Design review of a minibinder against a DNA-directed DNA polymerase

The target was a DNA-directed DNA polymerase, or possibly one domain of it.

Target sequence: MIKLAATDIETNGLYFDVNLFHCAWIVEPLTGKRFGFRPDQLKEYVEKLMTYDILIGHNVIDYDFPTIKKLCPGFECPAVFDTLVLSRMLEPDRPQGHSLKSWGVALGLLKGDYGEQEDAWDVFTEDMYVYCERDVDVTVLLYKHLCEKAGFDWQNPPSNTFKF

Starting binder, 67 residues: MKSVYSQSFKRKGREVDVRVEIDRERRRIVVEVEVDGERRRKEAELSPSENLGKQIADMVLSILAQQ

A model of the two together, with the target as the first chain:
Amino acid sequence: MIKLAATDIETNGLYFDVNLFHCAWIVEPLTGKRFGFRPDQLKEYVEKLMTYDILIGHNVIDYDFPTIKKLCPGFECPAVFDTLVLSRMLEPDRPQGHSLKSWGVALGLLKGDYGEQEDAWDVFTEDMYVYCERDVDVTVLLYKHLCEKAGFDWQNPPSNTFKF
Amino acid sequence: MKSVYSQSFKRKGREVDVRVEIDRERRRIVVEVEVDGERRRKEAELSPSENLGKQIADMVLSILAQQ
Repeated sequence: MIKLAATDIETNGLYFDVNLFHCAWIVEPLTGKRFGFRPDQLKEYVEKLMTYDILIGHNVIDYDFPTIKKLCPGFECPAVFDTLVLSRMLEPDRPQGHSLKSWGVALGLLKGDYGEQEDAWDVFTEDMYVYCERDVDVTVLLYKHLCEKAGFDWQNPPSNTFKF
Repeated sequence: MKSVYSQSFKRKGREVDVRVEIDRERRRIVVEVEVDGERRRKEAELSPSENLGKQIADMVLSILAQQ
């Protein structure tokens, strides 16, 4: 059985400026198991990620995984399924765009006012933790939706590679 | 060393296989697309400001539009 994990992170900045991990969530689409990680649990998060065969995330090849590698150089990234890349390839002219929020609204998980975000990224907040978990839930739905559109069984996606 | 990303999907009833090579040191990106055994390739400068996923998708679609 392929071990799948959907994941998302929150940090204190964009890739160039980032130096602090705030939180992350993992959701296993096959089992429904959920794992949350707080600021002092970066090592535990990275170790857990490496137990999976395929990591699923939105824009993770451009942000999340390069950022994790920067913050924890021992990270050896498993195979990757990036939902932003596939969304852009399958629906290049999508009028709602390709943001996780726009997909969350379209797939019925998010309400139109979900976009209330905290304005300060310099400190960890419980709201970040809650939003991070919800974003992973959207990512799981989007992954399954995109697999259907792309002609994949979401339980057995094609093997992808990603190396830094 | 180059970064490599690959992705497969179906489009218009055909399997499309995408392979991307990213050389951040030389600031180069290569996209190869295979459909029905025909392989086409496009190479460009890695954008300093554009989202990587967007650049990948634009290059893939550009190759597919050359039919």

The site on the target comprised a largely hydrophobic helical stretch from L84 to L90, the strand residues V80 to D82, a patch around I61 and D62, and a mostly looped tail from A150 to F164. The binder faced it with its first strand and its helix.

All structures and outcomes here were computed, and none was measured in an assay. Each mutant was made from the best design so far, called the template, and compared with it.

1. For the S8H, V18K, L52A, L61S mutant, predicted binding deteriorated sharply. In the template, L52 lay against target I61 and D62, and L61 against target P92. Shortening both leucines may have cost hydrophobic contact, but the mutant could not be placed reliably, and no single change could be blamed.

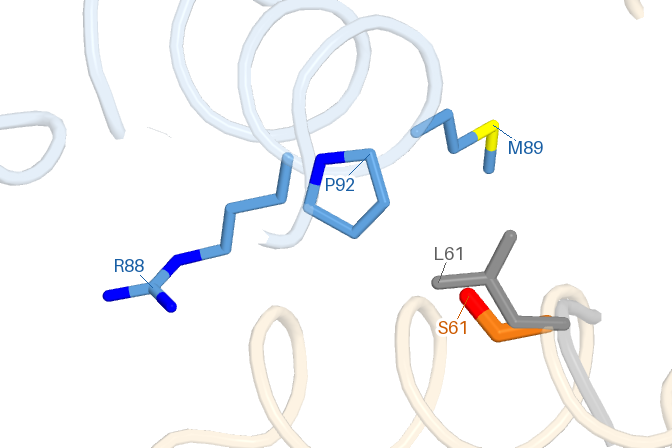
L61S laid onto the template's pose, with the old side chain gray, the new one orange and target R88, M89 and P92 blue. In every panel, a dashed line is a polar contact in that particular model; only those that persist from model to model count as bonds in the text.

2. The Y5E, L52I, A57L, V60M mutant was predicted to bind far worse. Binder Y5 had rested among target I61, D82 and F162, hydrogen bonding to the D82 backbone. No dependable pose emerged, though a glutamate beside that aspartate, or extra bulk against target M89, could plausibly have hurt.

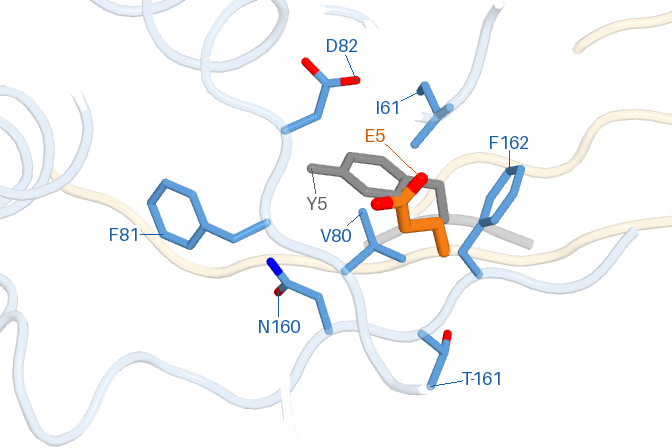
Y5E laid onto the template's pose, near target I61, D82 and F162.

3. The Y5A, F9I, L61F changes were predicted to leave the binder much less able to bind. Binder F9 had filled a hydrophobic patch of target L86, M89, L90 and A150. Losing the rings at both 5 and 9 probably removed much buried surface, although the mutant's placement was uncertain.

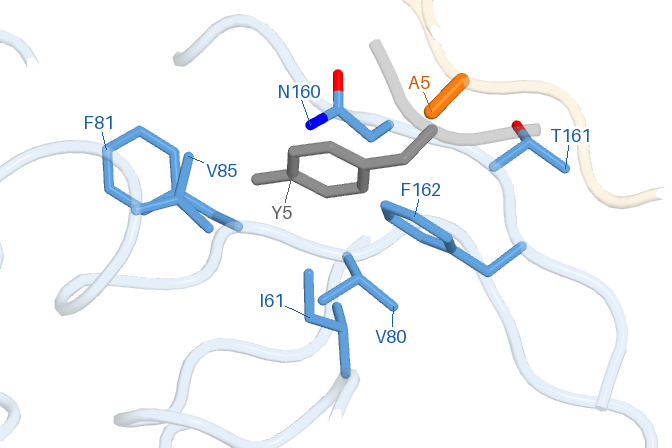
Y5A with target I61, V80, V85 and F162.

4. Y5N with S8F, compared with the template, produced looser predicted binding. Asparagine could presumably not cover the surface that tyrosine had, while phenylalanine added bulk where binder S8 had met target F152 and P158. Without a trustworthy pose, either explanation remained open.

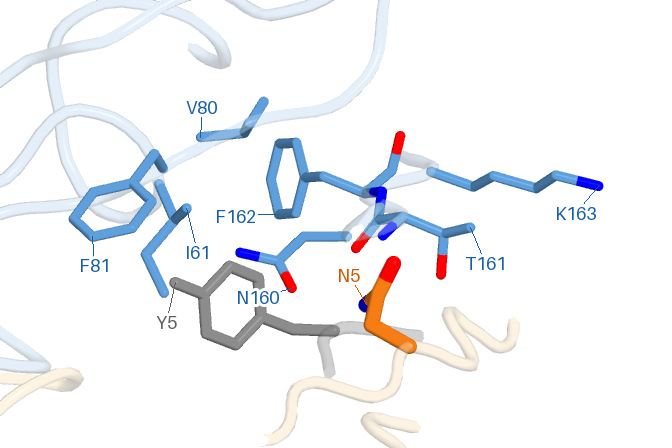
Y5N laid onto the template's pose, near target I61, V80 and F162.

5. When Y5Q and V18M were applied, modelled binding weakened. Binder V18 had only grazed target M89, so the loss of the tyrosine ring and hydroxyl was the likelier cause. The modelled complex was too uncertain to confirm this.

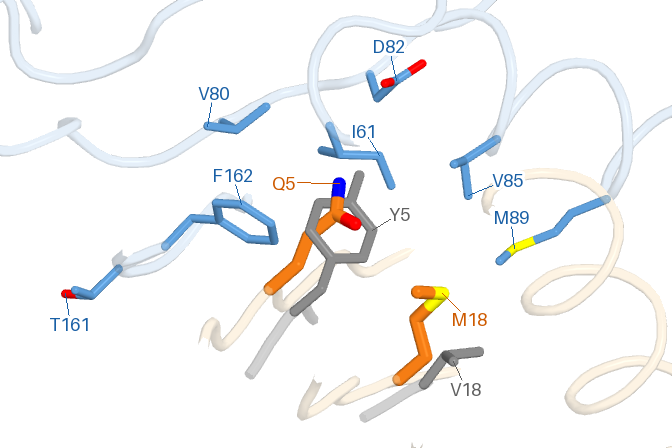
Y5Q and V18M with target I61, D82, M89 and F162.

6. With S3V, S6I and L52M, binding was expected to be comparable. Binder M52 kept the leucine's contacts with target I61 and D62, including a backbone hydrogen bond. Binder V3 reached target F162 as binder Y5 lost it, perhaps an even trade. The template was kept.

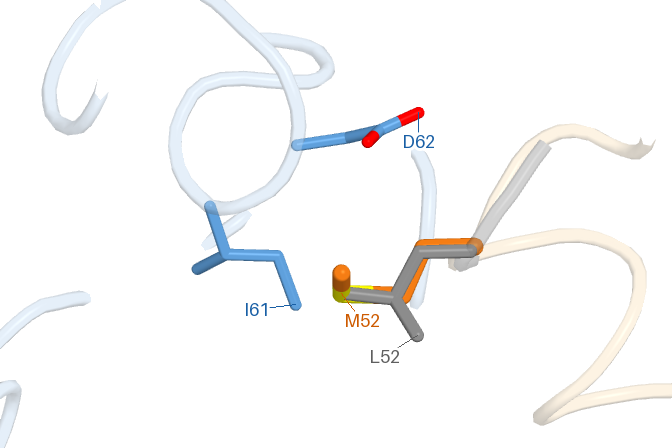
L52M with target I61 and D62.

7. For the Q7N, F9W, R24V, L61D mutant, computed binding fell steeply. The changes shortened a side chain touching target L86, enlarged the ring in the hydrophobic patch and put a charge where leucine had met target P92. Any of these might have hurt, and no reliable pose distinguished them.

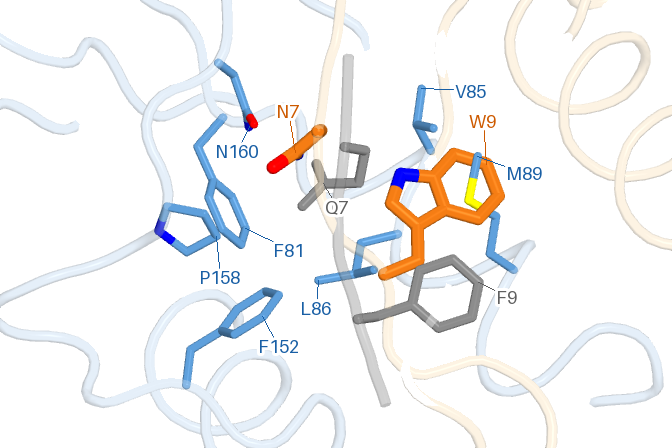
Q7N and F9W laid onto the template's pose, near target L86, M89 and F152.

8. The S6E, Q7R, D17E mutant was predicted to bind far worse. Of the replaced residues, only binder Q7 had made firm contact, with target L86. A long, charged arginine may have suited that hydrophobic neighbour poorly, but the mutant had no convincing placement.

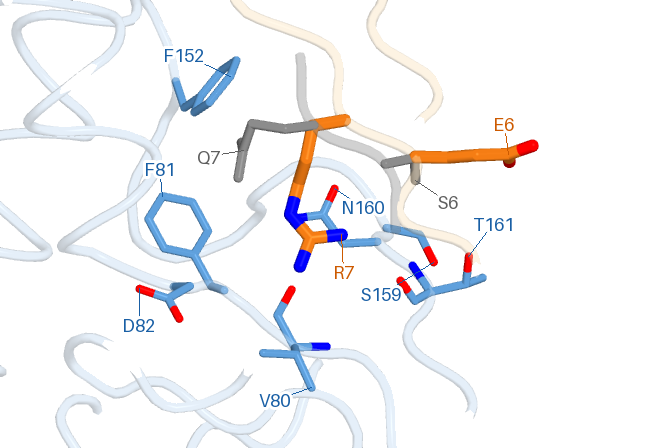
Q7R and S6E laid onto the template's pose, near target D82, N160 and T161.

9. F9W with L61E was expected to leave the binder less able to bind. W9 touched target M89 and F152 but gave up L86, L90 and A150, and binder K10 lost its backbone hydrogen bond to target A150. The larger ring may have displaced the strand. Binder E61 also lost the leucine's contact with target P92.

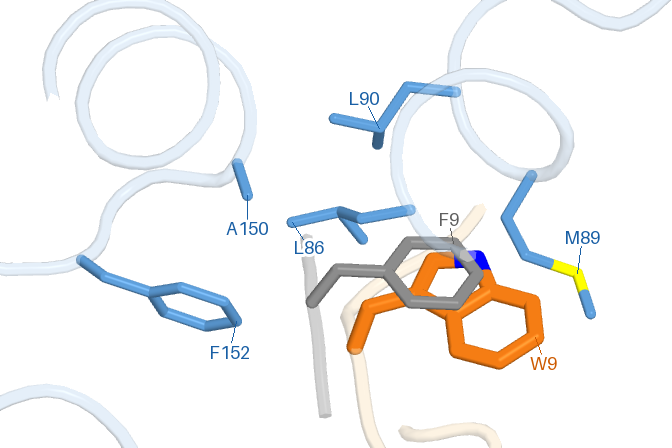
F9W with target L86, M89, L90, A150 and F152.

10. Y5W, L52K and A57D, compared with the template, produced much looser predicted binding. Charges replaced nonpolar side chains that had faced target I61 and M89, and the mutant could not be positioned with confidence. Tryptophan's own effect therefore remained unknown.

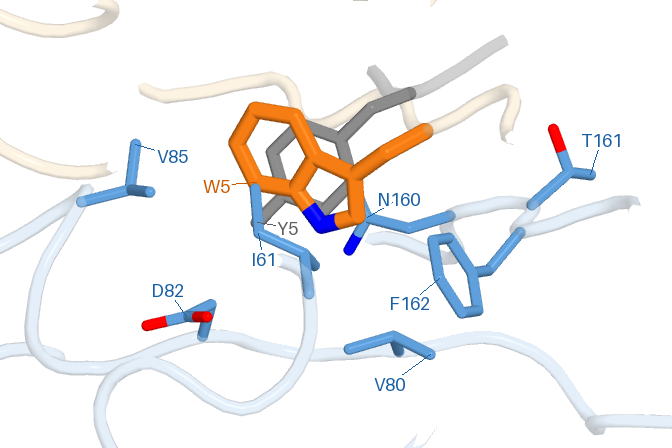
Y5W with target I61, D82, V85 and F162.

11. When G53S was applied, modelled binding strengthened. The glycine, early in the binder's helix, had scarcely reached target V85 and R88. Serine sat against target L84 and V85 and hydrogen bonded to R88, apparently filling a small gap while offering a polar partner. Binder S6 also gained a hydrogen bond to the target T161 backbone. This mutant became the template.

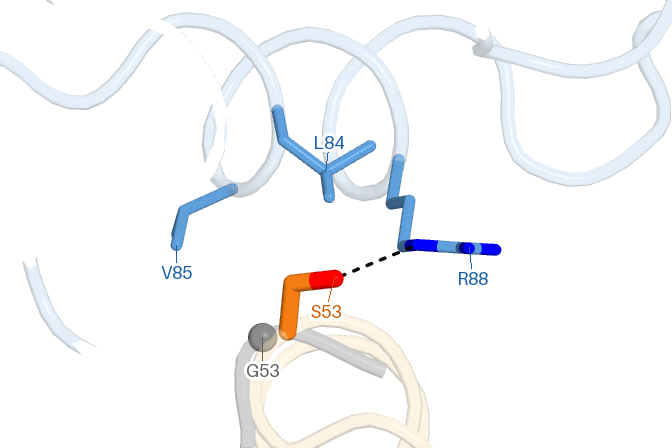
G53S with target L84, V85 and R88.

12. With Y5I and F9D, binding was expected to be far poorer. Both rings had been well surrounded by hydrophobic target residues, and burying aspartate among target L86, M89 and L90 would probably be costly. There was no credible pose against which to check this.

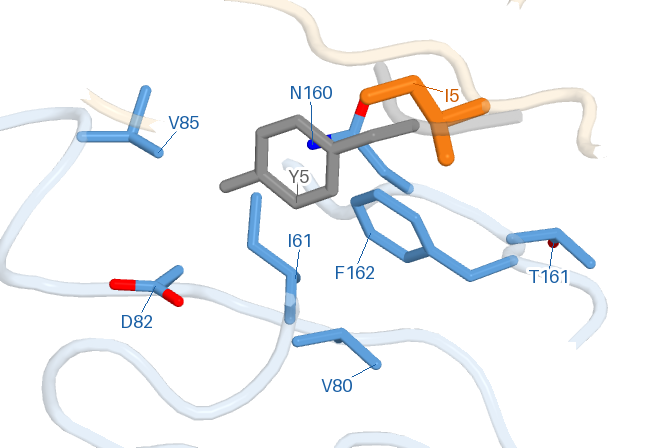
Y5I with target I61, V80, D82 and F162.

13. For the S3M, V4T mutant, predicted binding improved. Binder S3 had only brushed the target's tail, whereas methionine lay against its F162 and F164 rings. Binder T4 kept valine's backbone hydrogen bond to target K163. The new hydrophobic contact offered a plausible explanation, though neither change was tested alone. Both were carried forward.

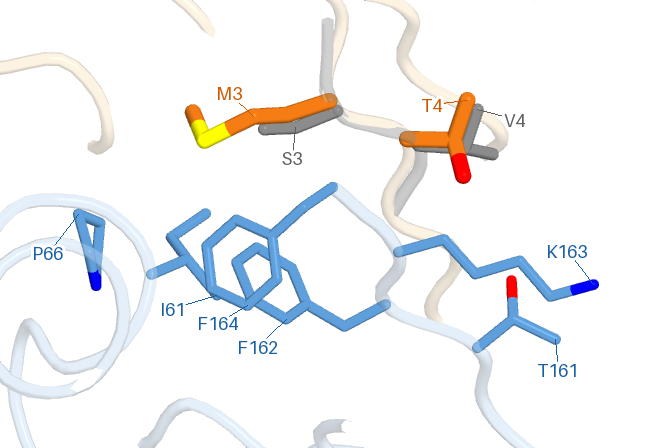
S3M and V4T with target F162, K163 and F164.

14. The M3D, Q7K, R24H mutant was predicted to bind far worse. Binder D3 lost the contacts with target F162 and F164, and H24 lacked the arginine's salt bridge to target D62. The binder adopted a different pose, with K7 against target Y15 and F16, possibly because those anchors were gone.

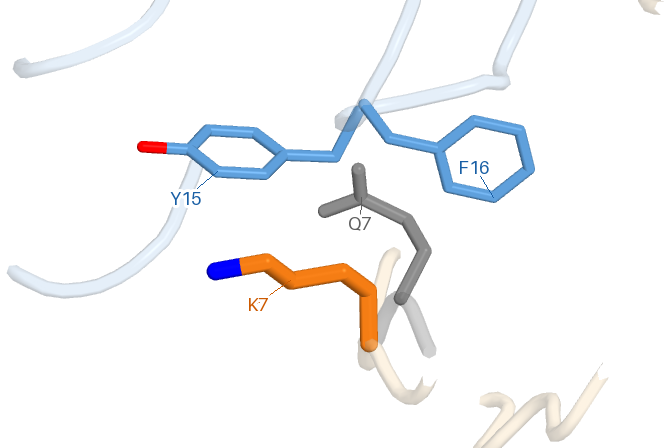
Q7K with target Y15 and F16, the old binder laid onto the new pose.

15. S8K, F9M, K10H and N51S were predicted to leave the binder better able to bind. K8 stayed against target P158 and bonded through its backbone to target N160. Flexible M9 retained target L86, M89 and L90, suggesting that this patch did not require a ring. Binder H10 hydrogen bonded to the target A150 backbone through both backbone and side chain, while S51 made little contact. All four changes entered the template.

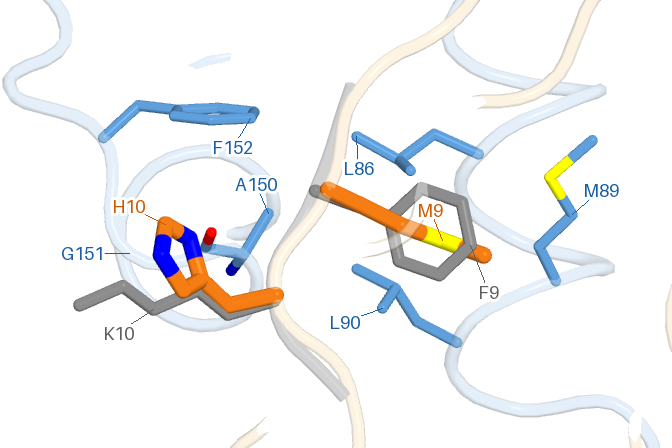
F9M and K10H with target L86, M89, L90 and A150.

16. S6E, E15Y and V60A, compared with the template, produced tighter predicted binding. The new tyrosine on the binder's second strand reached target F152, where glutamate had made no lasting contact, perhaps replacing the cover once given by binder F9. E6 kept the backbone pairing with target T161 but lost serine's other hydrogen bonds, and A60 still touched target M89. The changes were retained together.

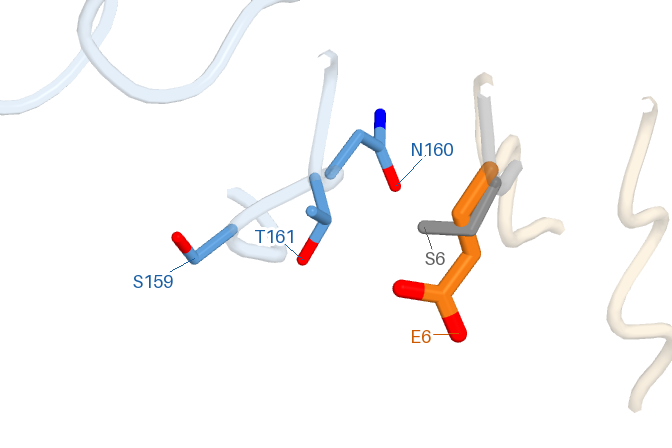
S6E with target S159, N160 and T161.

17. When K8T, H10R and S53A were applied, modelled binding weakened. Each change removed a side-chain hydrogen bond: from binder position 8 to the target S159 backbone, from 10 to the target A150 backbone, and from 53 to target R88. Alanine still met target L84 and V85, so the lost polar contacts seemed a likely cause.

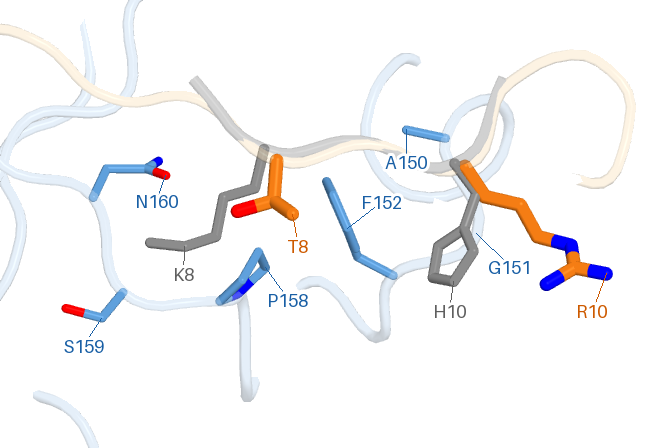
H10R and K8T with target A150, P158, S159 and N160.

18. With K8T and L64F, binding was expected to be poorer. Threonine touched target F152 and P158 but again lacked lysine's bond to target S159, and neighbouring binder Q7 lost target V85 and L86. Binder F64 found no stable partner, whereas leucine had grazed target M89. Suspicion fell on K8T, although it was never isolated.

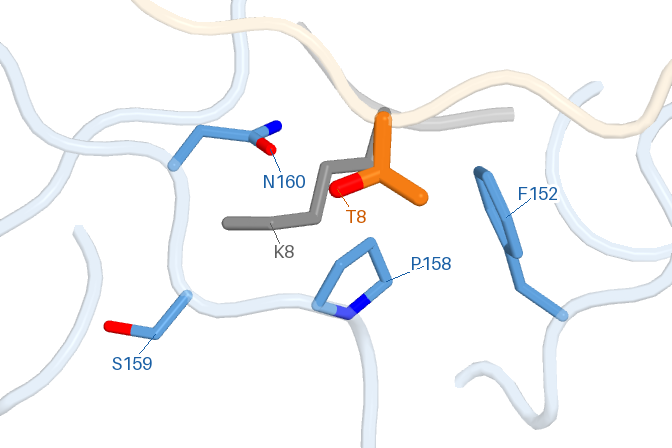
K8T with target F152, P158, S159 and N160.

19. For the K12E, E45R mutant, predicted binding persisted essentially unchanged. These binder positions, in a loop and the fourth strand, made no consistent target contact before or after, which probably explained why the charge reversals were tolerated. The template was kept.

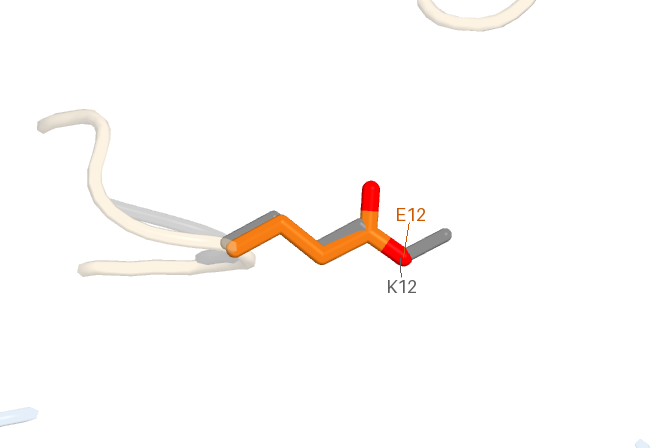
K12E, with no target residue close enough to be drawn.

Mutant 16 was the best design overall, with a confidently modelled interface and far better predicted binding than the start. It carried S3M, V4T, S6E, S8K, F9M, K10H, E15Y, N51S, G53S and V60A.

Final sequence: MKMTYEQKMHRKGRYVDVRVEIDRERRRIVVEVEVDGERRRKEAELSPSESLSKQIADMALSILAQQ

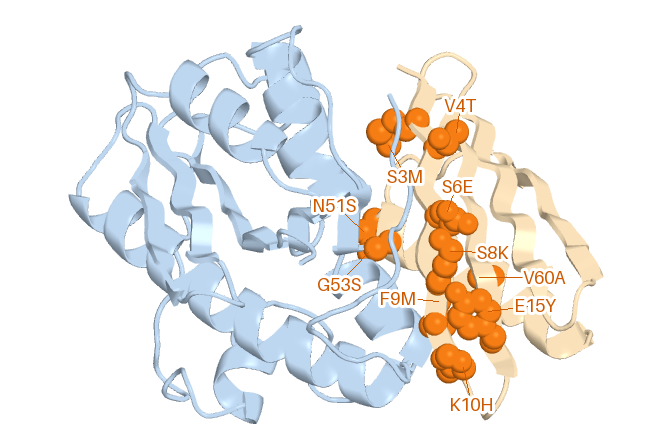
The final complex, with the target pale blue, the binder pale orange and side chains that differ from the start as orange spheres.

The predictions favored a first strand whose residues alternated between two roles. Binder positions 4, 6, 8 and 10 made backbone hydrogen bonds along the target's tail, reinforced by the K8 and H10 side chains. Between them, M3 covered target F162 and F164, Y5 sat among target I61, V80, D82 and V85, Q7 met target V85 and L86, and M9 lay against target L86 and M89. Beyond that strand, they favored a small hydrogen-bonding serine at 53 beside target R88, the only gain traced to a single change. The best design also had an aromatic ring at 15 for target F152, arginine at 24 for target D62, and leucines at 52 and 61.

The predictions disfavored replacing binder Y5 or L61, placing a positive charge at 7, using tryptophan at 9 or threonine at 8, and introducing charges at the nonpolar positions 3, 9, 52 and 57. All of these cautions came from mutants with several changes, so their individual weight remained uncertain.